The target is a bacterial HMA domain-containing protein.

Target sequence: MKATLQIANQNFKGSQEVINRCLNRIMEVRVLEINLKEQIIAVDYAKPSVYERIKNELNSLGLAVGELEPLK

Starting antibody Fv, with VH and VL each numbered sequentially: VH: EVQLVQSGAEVKKPGASVKVSCKASGYTFTSEYIHWVRQAPGQGLEWIGGISPRLGIPFYRRKFQGRVTMTADTSTSTVYMELSSLRSEDTAVYYCARRDSDQDEFEYWGQGTLVTVSS VL: DVQVTQSPSSLSASVGDRVTITCRSSESLVDSDGDNGLSWYLHKPGKAPQLLIYEASKRASGVPDRFSGSGSGTDFTLTISSLQPEDFATYYCQQYYHYPRTFGQGTKVEIK

Structure prediction before any mutation:
Amino acid sequence: MKATLQIANQNFKGSQEVINRCLNRIMEVRVLEINLKEQIIAVDYAKPSVYERIKNELNSLGLAVGELEPLK
Amino acid sequence: EVQLVQSGAEVKKPGASVKVSCKASGYTFTSEYIHWVRQAPGQGLEWIGGISPRLGIPFYRRKFQGRVTMTADTSTSTVYMELSSLRSEDTAVYYCARRDSDQDEFEYWGQGTLVTVSS
Amino acid sequence: DVQVTQSPSSLSASVGDRVTITCRSSESLVDSDGDNGLSWYLHKPGKAPQLLIYEASKRASGVPDRFSGSGSGTDFTLTISSLQPEDFATYYCQQYYHYPRTFGQGTKVEIK
């Protein structure tokens, strides 16, 4: 399943590499693209249950997460 | 030097679909997202969504989810926006737009494509 | 969705007048770096929108210095210090900090 995450940067000061590492630690998640200028993170994930894990990792970095927009 | 050139005006009936093209030139096509914005007669501007041309990954405003499809063709440096199940309120001028890499905002716009939905 | 609301909806002014348009956001537009995700566009019938201001206060390339933007957080202002005949248009604020991007309803500036 592919989705675009809309994000708002509240407190994050790190690089895109930090985001990439944090999300790729989640089993069944692969980061497809990080574009902080467009406030988009695109992910490929195996099942809907990993959404809360993705959200929690981004929140812990200081990134507020909007709804996942599933791709067909 | 950056140019976005859109396809011509369309007249459609309610329930039909329309596919508008936006051909990009003057920059590396895959380096920047392309967005779509529309304006209905007598109305303000409305953002529809956008696409990452590198991965062909779209993102849509929720109100258009399920009716809009955005695709990119890297071989022709062209993005497409298809809107299905057209209604009279979809009558609008549709623009493609790209952010400027330094300004983070829509500096570059297509010329607009009028889509008229009437019975 | 984050609403941005412009005031006034329309105004009439003479060449040389100082024009002020306000934009209020339903949520803060300040990012972690202190930048505001708020832009201003000029739009004339039959033409594409033209970017005037980004990050609340920065002029886009080629925009005359009579255009200035100010404000932070939720309250923003576009000022045209000396209105010119070519400034007759509709002006839109747009927030791009929150998804989805949203535009104000527009302010039509008419020449008396």

All structures and outcomes described here were predicted by computer, and none was checked in the laboratory.

## Mutant 1: VL position 99

Once VL Tyr99→Lys was introduced, the predicted interaction with the target weakened greatly. The CDR-L3 tyrosine had rested against target Gln6, and a flexible, charged lysine was probably a poor substitute for its flat ring. The mutant could not be placed reliably on the target, and the starting design remained the parent sequence.

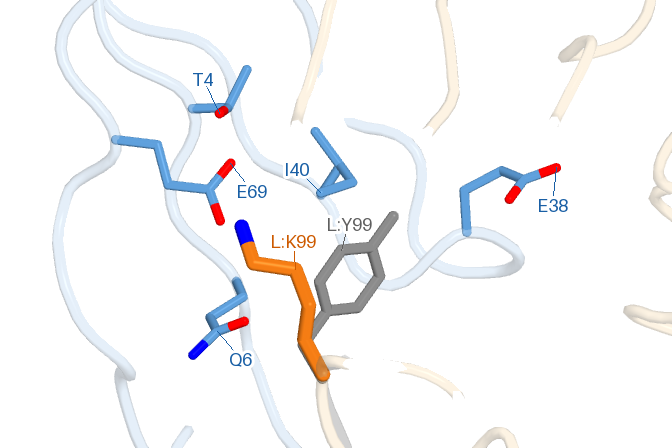
VL Tyr99→Lys is overlaid on the parent pose near target Gln6, Glu38 and Ile40, with the old side chain gray, the new one orange and target residues blue. Throughout, dashed lines are the polar contacts of just the one model drawn; the text goes by what most predictions agree on, which may be fewer bonds.

## Mutant 2: VH position 59

With VH Phe59→Asn in place, the binder was predicted to underperform the parent sequence. This CDR-H2 phenylalanine had packed against target Thr4 and Ile40. No dependable bound structure emerged, but a small polar amide would be expected to cover that largely nonpolar patch less well.

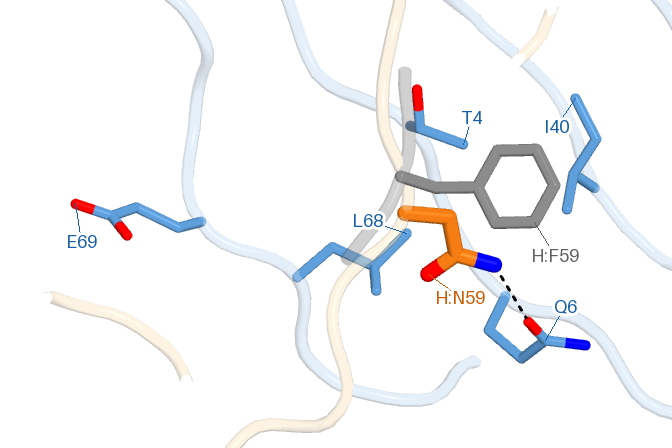
VH Phe59→Asn is shown with target Thr4, Gln6 and Ile40.

## Mutant 3: VL positions 31, 97 and 101

The binder with VL Asp31→Gly, Tyr97→Leu and Arg101→Glu was expected to bind far less avidly than the parent sequence. VL Tyr97 had hydrogen-bonded to target Asn9 and Gln39, while VL Asp31 and Arg101 had only grazed target Asn9 and Glu38, respectively. Losing the tyrosine or placing an acid near target Glu38 could have hurt, but the binding geometry was uncertain and the effects could not be separated.

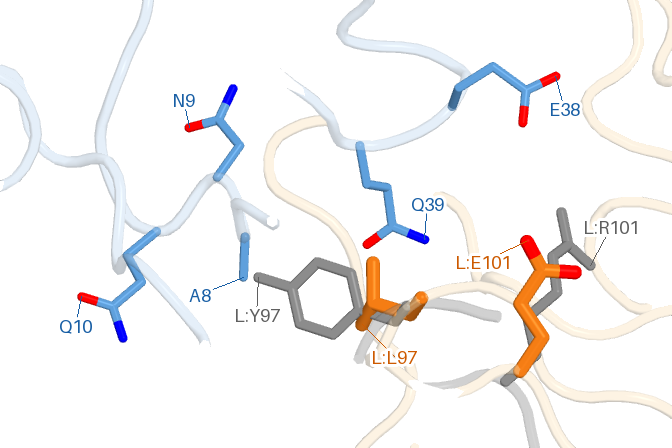
VL Tyr97→Leu and Arg101→Glu are shown with target Asn9, Glu38 and Gln39.

## Mutant 4: VH positions 52, 55 and 101

The complex carrying VH Ser52→Asn, Leu55→His and Ser101→Gln was modelled as much less tight than that of the parent sequence. In CDR-H2, Ser52 had hydrogen-bonded to target Glu33 and Leu55 had lain against target Leu32 and Glu33. The VH Ser101 backbone had bonded to target Lys37. Larger or more polar replacements may have spoiled this fit, although no trustworthy structure showed how.

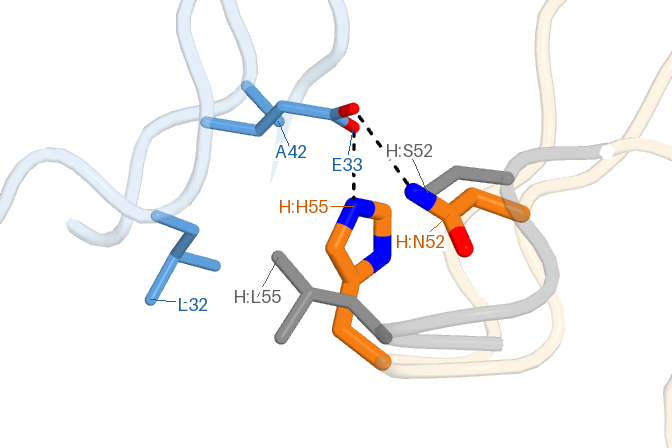
VH Leu55→His and Ser52→Asn are shown with target Leu32, Glu33 and Ala42.

## Mutant 5: VH position 59, VL positions 32 and 97

Following VH Phe59→Gly, VL Ser32→Asp and VL Tyr97→Phe, the complex showed severely impaired predicted binding. These changes removed the ring covering target Thr4 and Ile40, added a charge beside target Asn11, and deleted the hydroxyl that had bonded to the target Asn9 backbone. The mutant's orientation was unresolved, and no single change could be blamed.

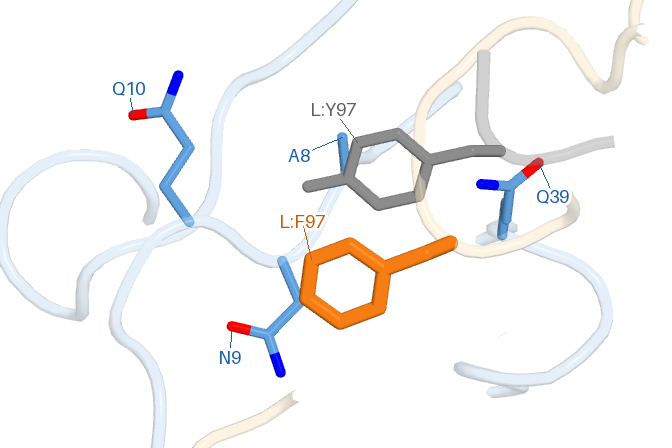
VL Tyr97→Phe is shown with target Ala8, Asn9 and Gln39.

## Mutant 6: VH position 104

The binder with VH Asp104→Glu was predicted to outbind the parent sequence, and the change was kept. The CDR-H3 aspartate had formed a salt bridge with target Lys37, whereas the longer glutamate made no lasting contact. Instead, VH Glu32 paired with that lysine, and VL Tyr99 gained a hydrogen bond to the target Glu38 backbone and packing against target Gln39. The benefit therefore seemed indirect.

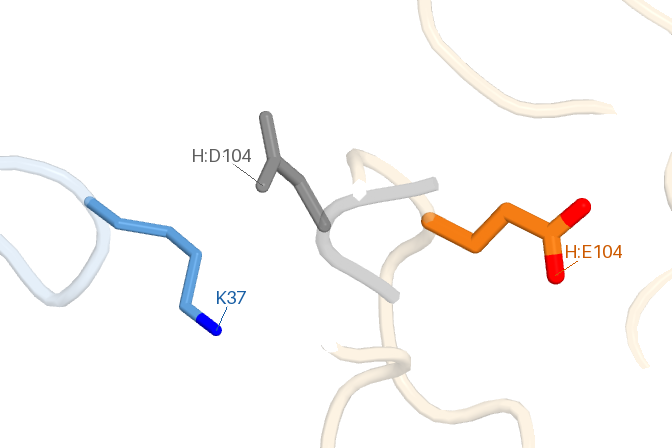
VH Asp104→Glu is shown with target Lys37.

## Mutant 7: VH positions 52 and 101, VL position 32

Once VH Ser52→Arg, VH Ser101→Glu and VL Ser32→Leu were introduced, the computed interaction became far weaker than that of the new parent sequence. VH Ser52 had bonded to target Glu33, VH Ser101 had brushed target Lys37, and VL Ser32 had met target Asn11 and Lys13. Bulkier residues plausibly crowded at least one site, but the bound arrangement remained uncertain.

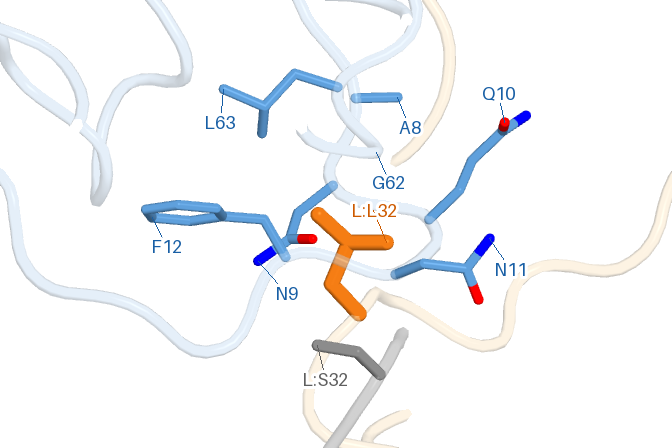
VL Ser32→Leu is overlaid on the parent pose near target Asn9, Asn11 and Phe12.

## Mutant 8: VH position 59, VL positions 32 and 97

With VH Phe59→Asn, VL Ser32→Asp and VL Tyr97→Ser in place, the binder fell far below the parent sequence in predicted binding. Aromatic packing against target Thr4, Ile40 and Asn9 was presumably lost, though no reliable complex was obtained. The VH change had already been unfavorable alone, and the VL changes may have compounded it.

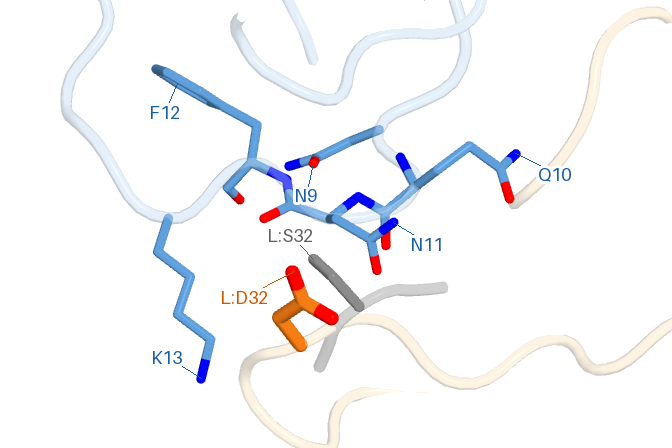
VL Ser32→Asp is shown with target Asn9, Asn11 and Lys13.

## Mutant 9: VL position 98

The binder with VL His98→Thr was expected to bind more avidly than the parent sequence, and the change was carried forward. The CDR-L3 histidine had made no persistent contact, and threonine only skimmed target Ala8 and Gln39. Meanwhile, VL Asp33 lost its salt bridge to target Lys13, and VL Tyr97 its bond to the target Asn9 backbone. The contacts did not explain the gain.

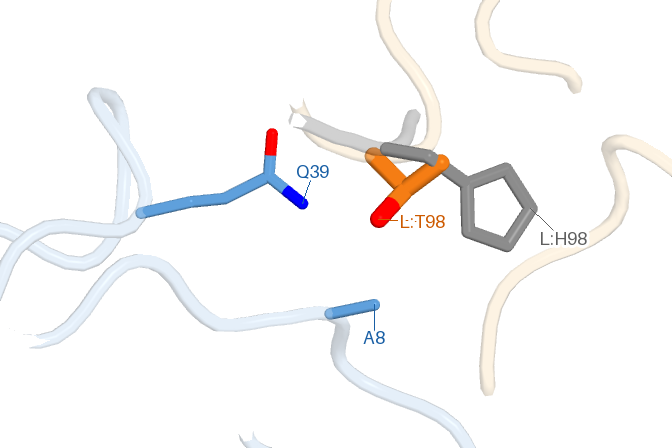
VL His98→Thr is shown with target Ala8 and Gln39.

## Mutant 10: VH position 33

The VH Tyr33→His mutant was predicted to hold the target far less tightly than the parent sequence did. The CDR-H1 tyrosine had hydrogen-bonded to target Glu33 and packed against it, Asn35, Glu38 and Ile40. Histidine retained only target Asn35 and Glu38, and VH Arg54 lost its bond to the target Leu32 backbone. The smaller ring apparently could not span this stretch of strands and loop.

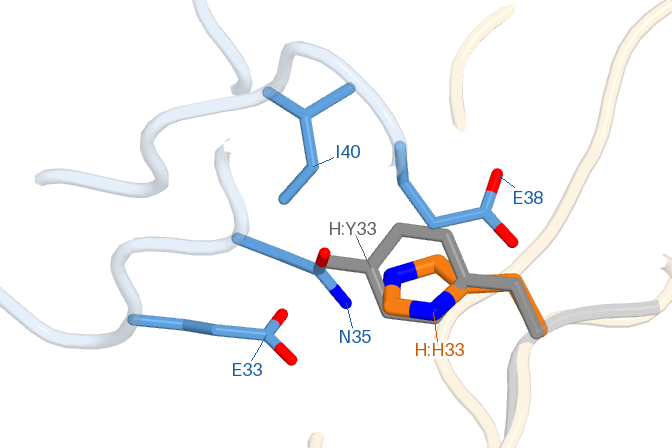
VH Tyr33→His is shown with target Glu33, Asn35, Glu38 and Ile40.

## Mutant 11: VL position 32

Following VL Ser32→Asp alone, the complex showed impaired binding in the model. In the current parent sequence, this CDR-L1 serine hydrogen-bonded to target Asn9 and the Phe12 backbone. Aspartate lay against target Asn11 and Lys13 but lost those bonds and formed no salt bridge. A small hydroxyl seemed to suit this target loop better than a charge, even with a lysine nearby.

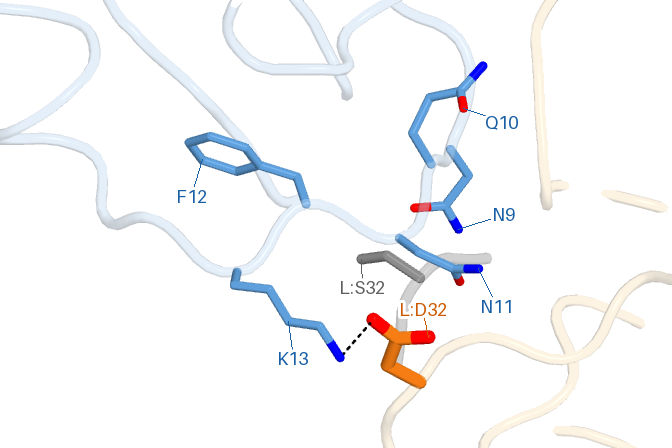
VL Ser32→Asp is shown with target Asn9, Asn11, Phe12 and Lys13.

## Mutant 12: VH position 103

The binder with VH Gln103→Glu roughly matched the parent sequence in predicted binding. Neither residue at this CDR-H3 position engaged the target consistently, which probably explained why the added charge mattered so little. The glutamine was retained.

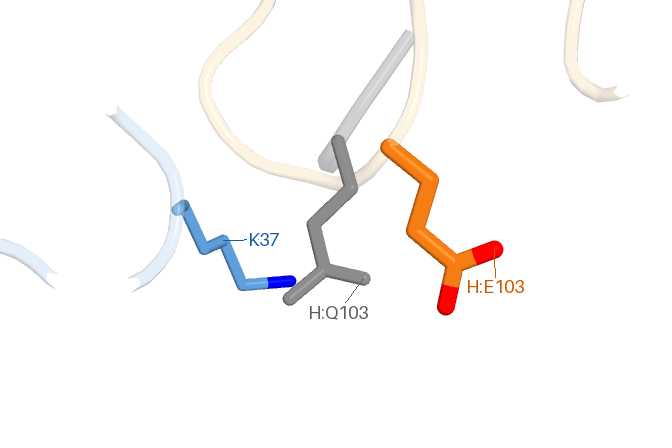
VH Gln103→Glu is shown with target Lys37.

## Mutant 13: VL position 101

Once VL Arg101→Ser was introduced, the modelled interaction weakened sharply. The CDR-L3 arginine had hydrogen-bonded to target Gln39, while the much shorter serine had no stable partner on the target. Reach probably mattered, and positive charge near target Glu38 may have helped too. New packing of VL Tyr99 against that glutamate did not compensate.

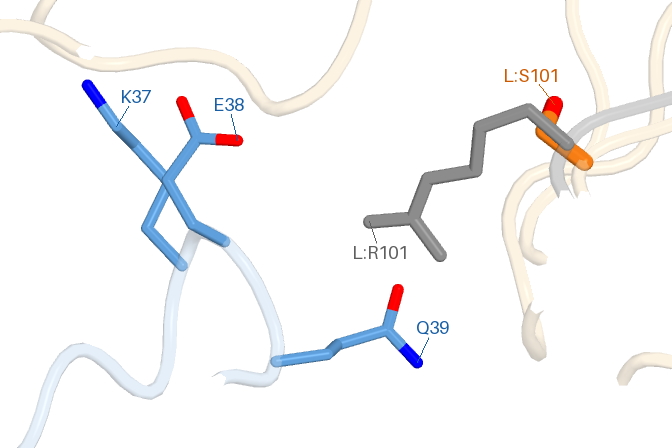
VL Arg101→Ser is shown with target Lys37, Glu38 and Gln39.

## Mutant 14: VH positions 33, 54 and 100

With VH Tyr33→Phe, Arg54→Asn and Asp100→Arg in place, the binder was predicted to underperform the parent sequence. Phenylalanine preserved most of the ring packing but could not hydrogen-bond to target Glu33. Asparagine gave up a salt bridge to the same glutamate and a bond to the target Leu32 backbone. VH position 100 stayed disengaged. A looser hold on target Glu33 was a likely cause, though no change was tested alone.

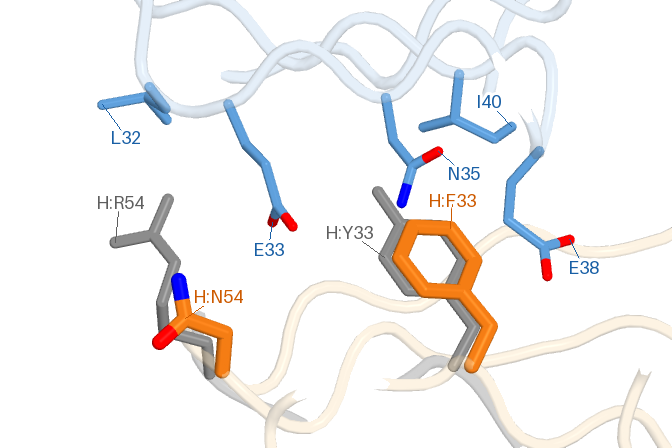
VH Tyr33→Phe and Arg54→Asn are shown with target Leu32, Glu33, Asn35 and Ile40.

## Mutant 15: VH positions 57 and 100, VL position 31

The binder with VH Ile57→Leu, VH Asp100→Gly and VL Asp31→Ser was expected to bind more avidly than the parent sequence, and all three changes were kept. In CDR-H2, isoleucine had packed against target Thr4, whereas leucine lightly touched target Lys2, Thr4, Leu32, Ala42 and Leu71. The VH Gly100 backbone gained a hydrogen bond to target Lys37, perhaps because glycine let CDR-H3 adjust. VH Arg99 also packed against that lysine but lost its salt bridge to target Glu38. VL position 31 still only grazed target Asn9. This mutant alone could not apportion the credit.

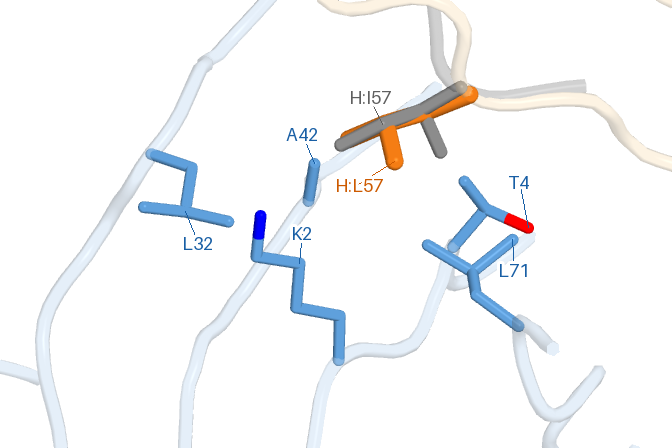
VH Ile57→Leu is shown with target Lys2, Thr4, Leu32, Ala42 and Leu71.

## Mutant 16: VH position 57

The complex with the reversion VH Leu57→Ile was computed to be less tight than that of the parent sequence, indicating that leucine had contributed to the preceding gain. Isoleucine packed more firmly against target Leu32, Ala42 and Leu71. However, hydrogen bonds from VH Pro58 to target Thr4 and from VL Ser32 to target Asn9 disappeared, as did the salt bridge from VH Arg62 to target Glu67. Branching close to the backbone may have shifted how the antibody sat.

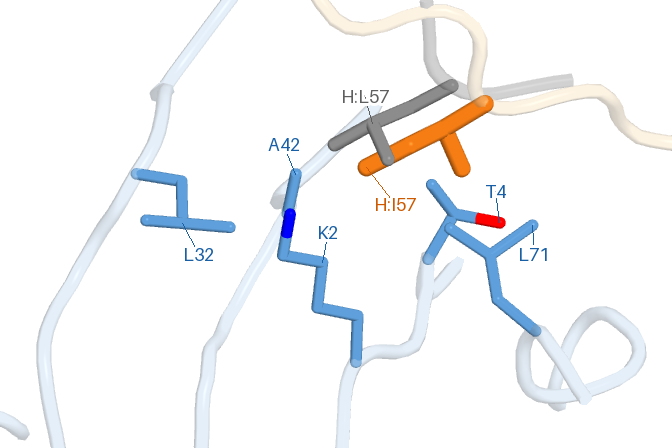
VH Leu57→Ile is shown with target Thr4, Leu32, Ala42 and Leu71.

## Mutant 17: VH positions 52, 58 and 99

Following VH Ser52→Leu, Pro58→Tyr and Arg99→Glu, predicted binding was heavily impaired. The serine had bonded to target Glu33, the proline had met target Thr4 and Leu71, and the arginine had engaged target Lys37 and Glu38. A lost hydroxyl, a reshaped CDR-H2 and repulsion from target Glu38 were all plausible causes, but no credible structure distinguished them.

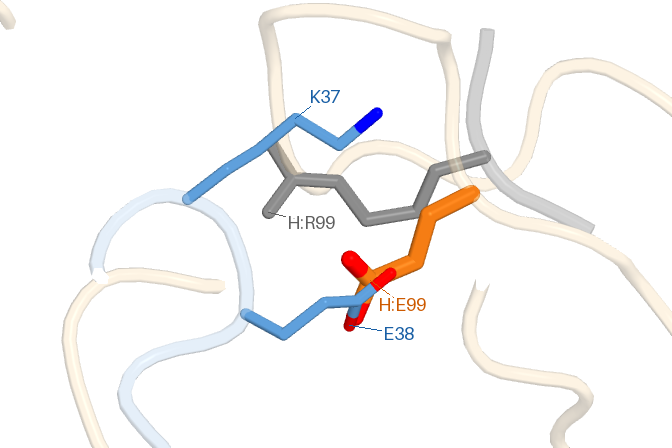
VH Arg99→Glu is overlaid on the parent pose near target Lys37 and Glu38.

## Mutant 18: VL position 32

The binder with VL Ser32→Ile fell short of the parent sequence in predicted affinity. Serine had hydrogen-bonded to target Asn9 and Phe12 and nestled against target Asn11 and Lys13, while isoleucine merely packed against target Asn9. As with aspartate, a larger side chain lacking the hydroxyl seemed unable to sustain this network.

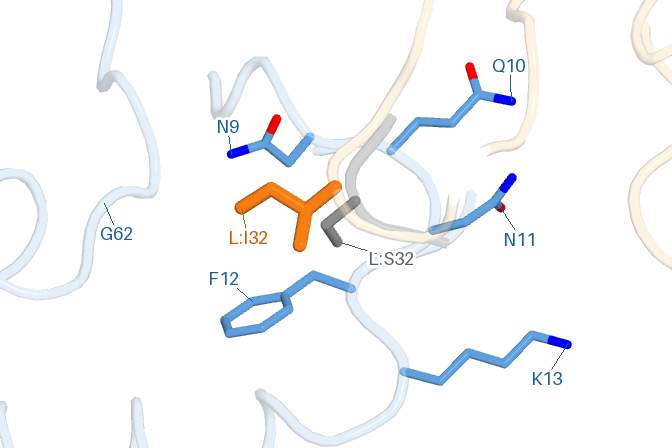
VL Ser32→Ile is shown with target Asn9, Asn11, Phe12 and Lys13.

## The resulting design and the target's preferences

Mutant 15 was the best design overall, with far better predicted binding than the start. It carried VH Ile57→Leu, Asp100→Gly and Asp104→Glu, together with VL Asp31→Ser and His98→Thr.

Final sequence: VH: EVQLVQSGAEVKKPGASVKVSCKASGYTFTSEYIHWVRQAPGQGLEWIGGISPRLGLPFYRRKFQGRVTMTADTSTSTVYMELSSLRSEDTAVYYCARRGSDQEEFEYWGQGTLVTVSS VL: DVQVTQSPSSLSASVGDRVTITCRSSESLVSSDGDNGLSWYLHKPGKAPQLLIYEASKRASGVPDRFSGSGSGTDFTLTISSLQPEDFATYYCQQYYTYPRTFGQGTKVEIK

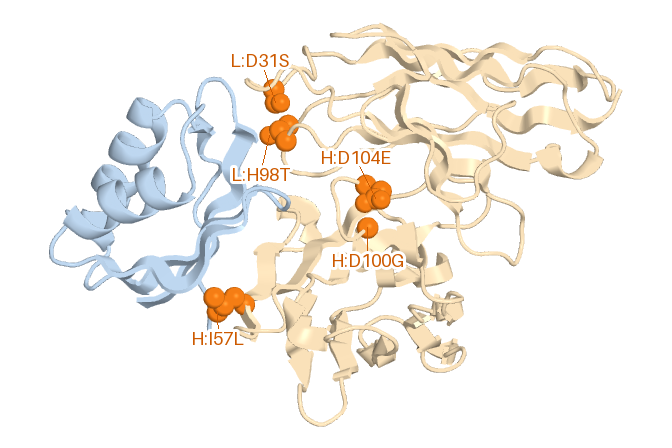
The final complex is shown with the target pale blue, the binder pale orange and the side chains that differ from the start as orange spheres.

The predictions favored hydrogen-bond donors and positive charge around the target's acidic residues. VH Tyr33, Ser52 and Arg54 converged on target Glu33, while VH His35 and Arg99 met target Glu38. Beside them, VH Glu32 and the VH Gly100 backbone held target Lys37, and the long VL Arg101 reached target Gln39. Of these binder residues, only VH Tyr33 and VL Arg101 were tested individually, and both mattered greatly.

The models also preferred aromatic rings at VH 33, VH 59 and VL 99, all around target Ile40, and a small serine at VL 32 against the target segment from Asn9 to Lys13. Leucine was favored over isoleucine at VH 57. Glutamate at VH 104 and threonine at VL 98 helped despite little direct contact. VL Tyr97 contacted target Ala8 and Gln39, but was only ever changed in combination.

The predictions argued against replacing the aromatic rings with smaller or charged groups, shortening VL Arg101, or adding bulk or charge at VL 32. Less directly, the combined mutants warned against stripping polar partners from target Glu33 or turning the arginines near target Glu38 into acids.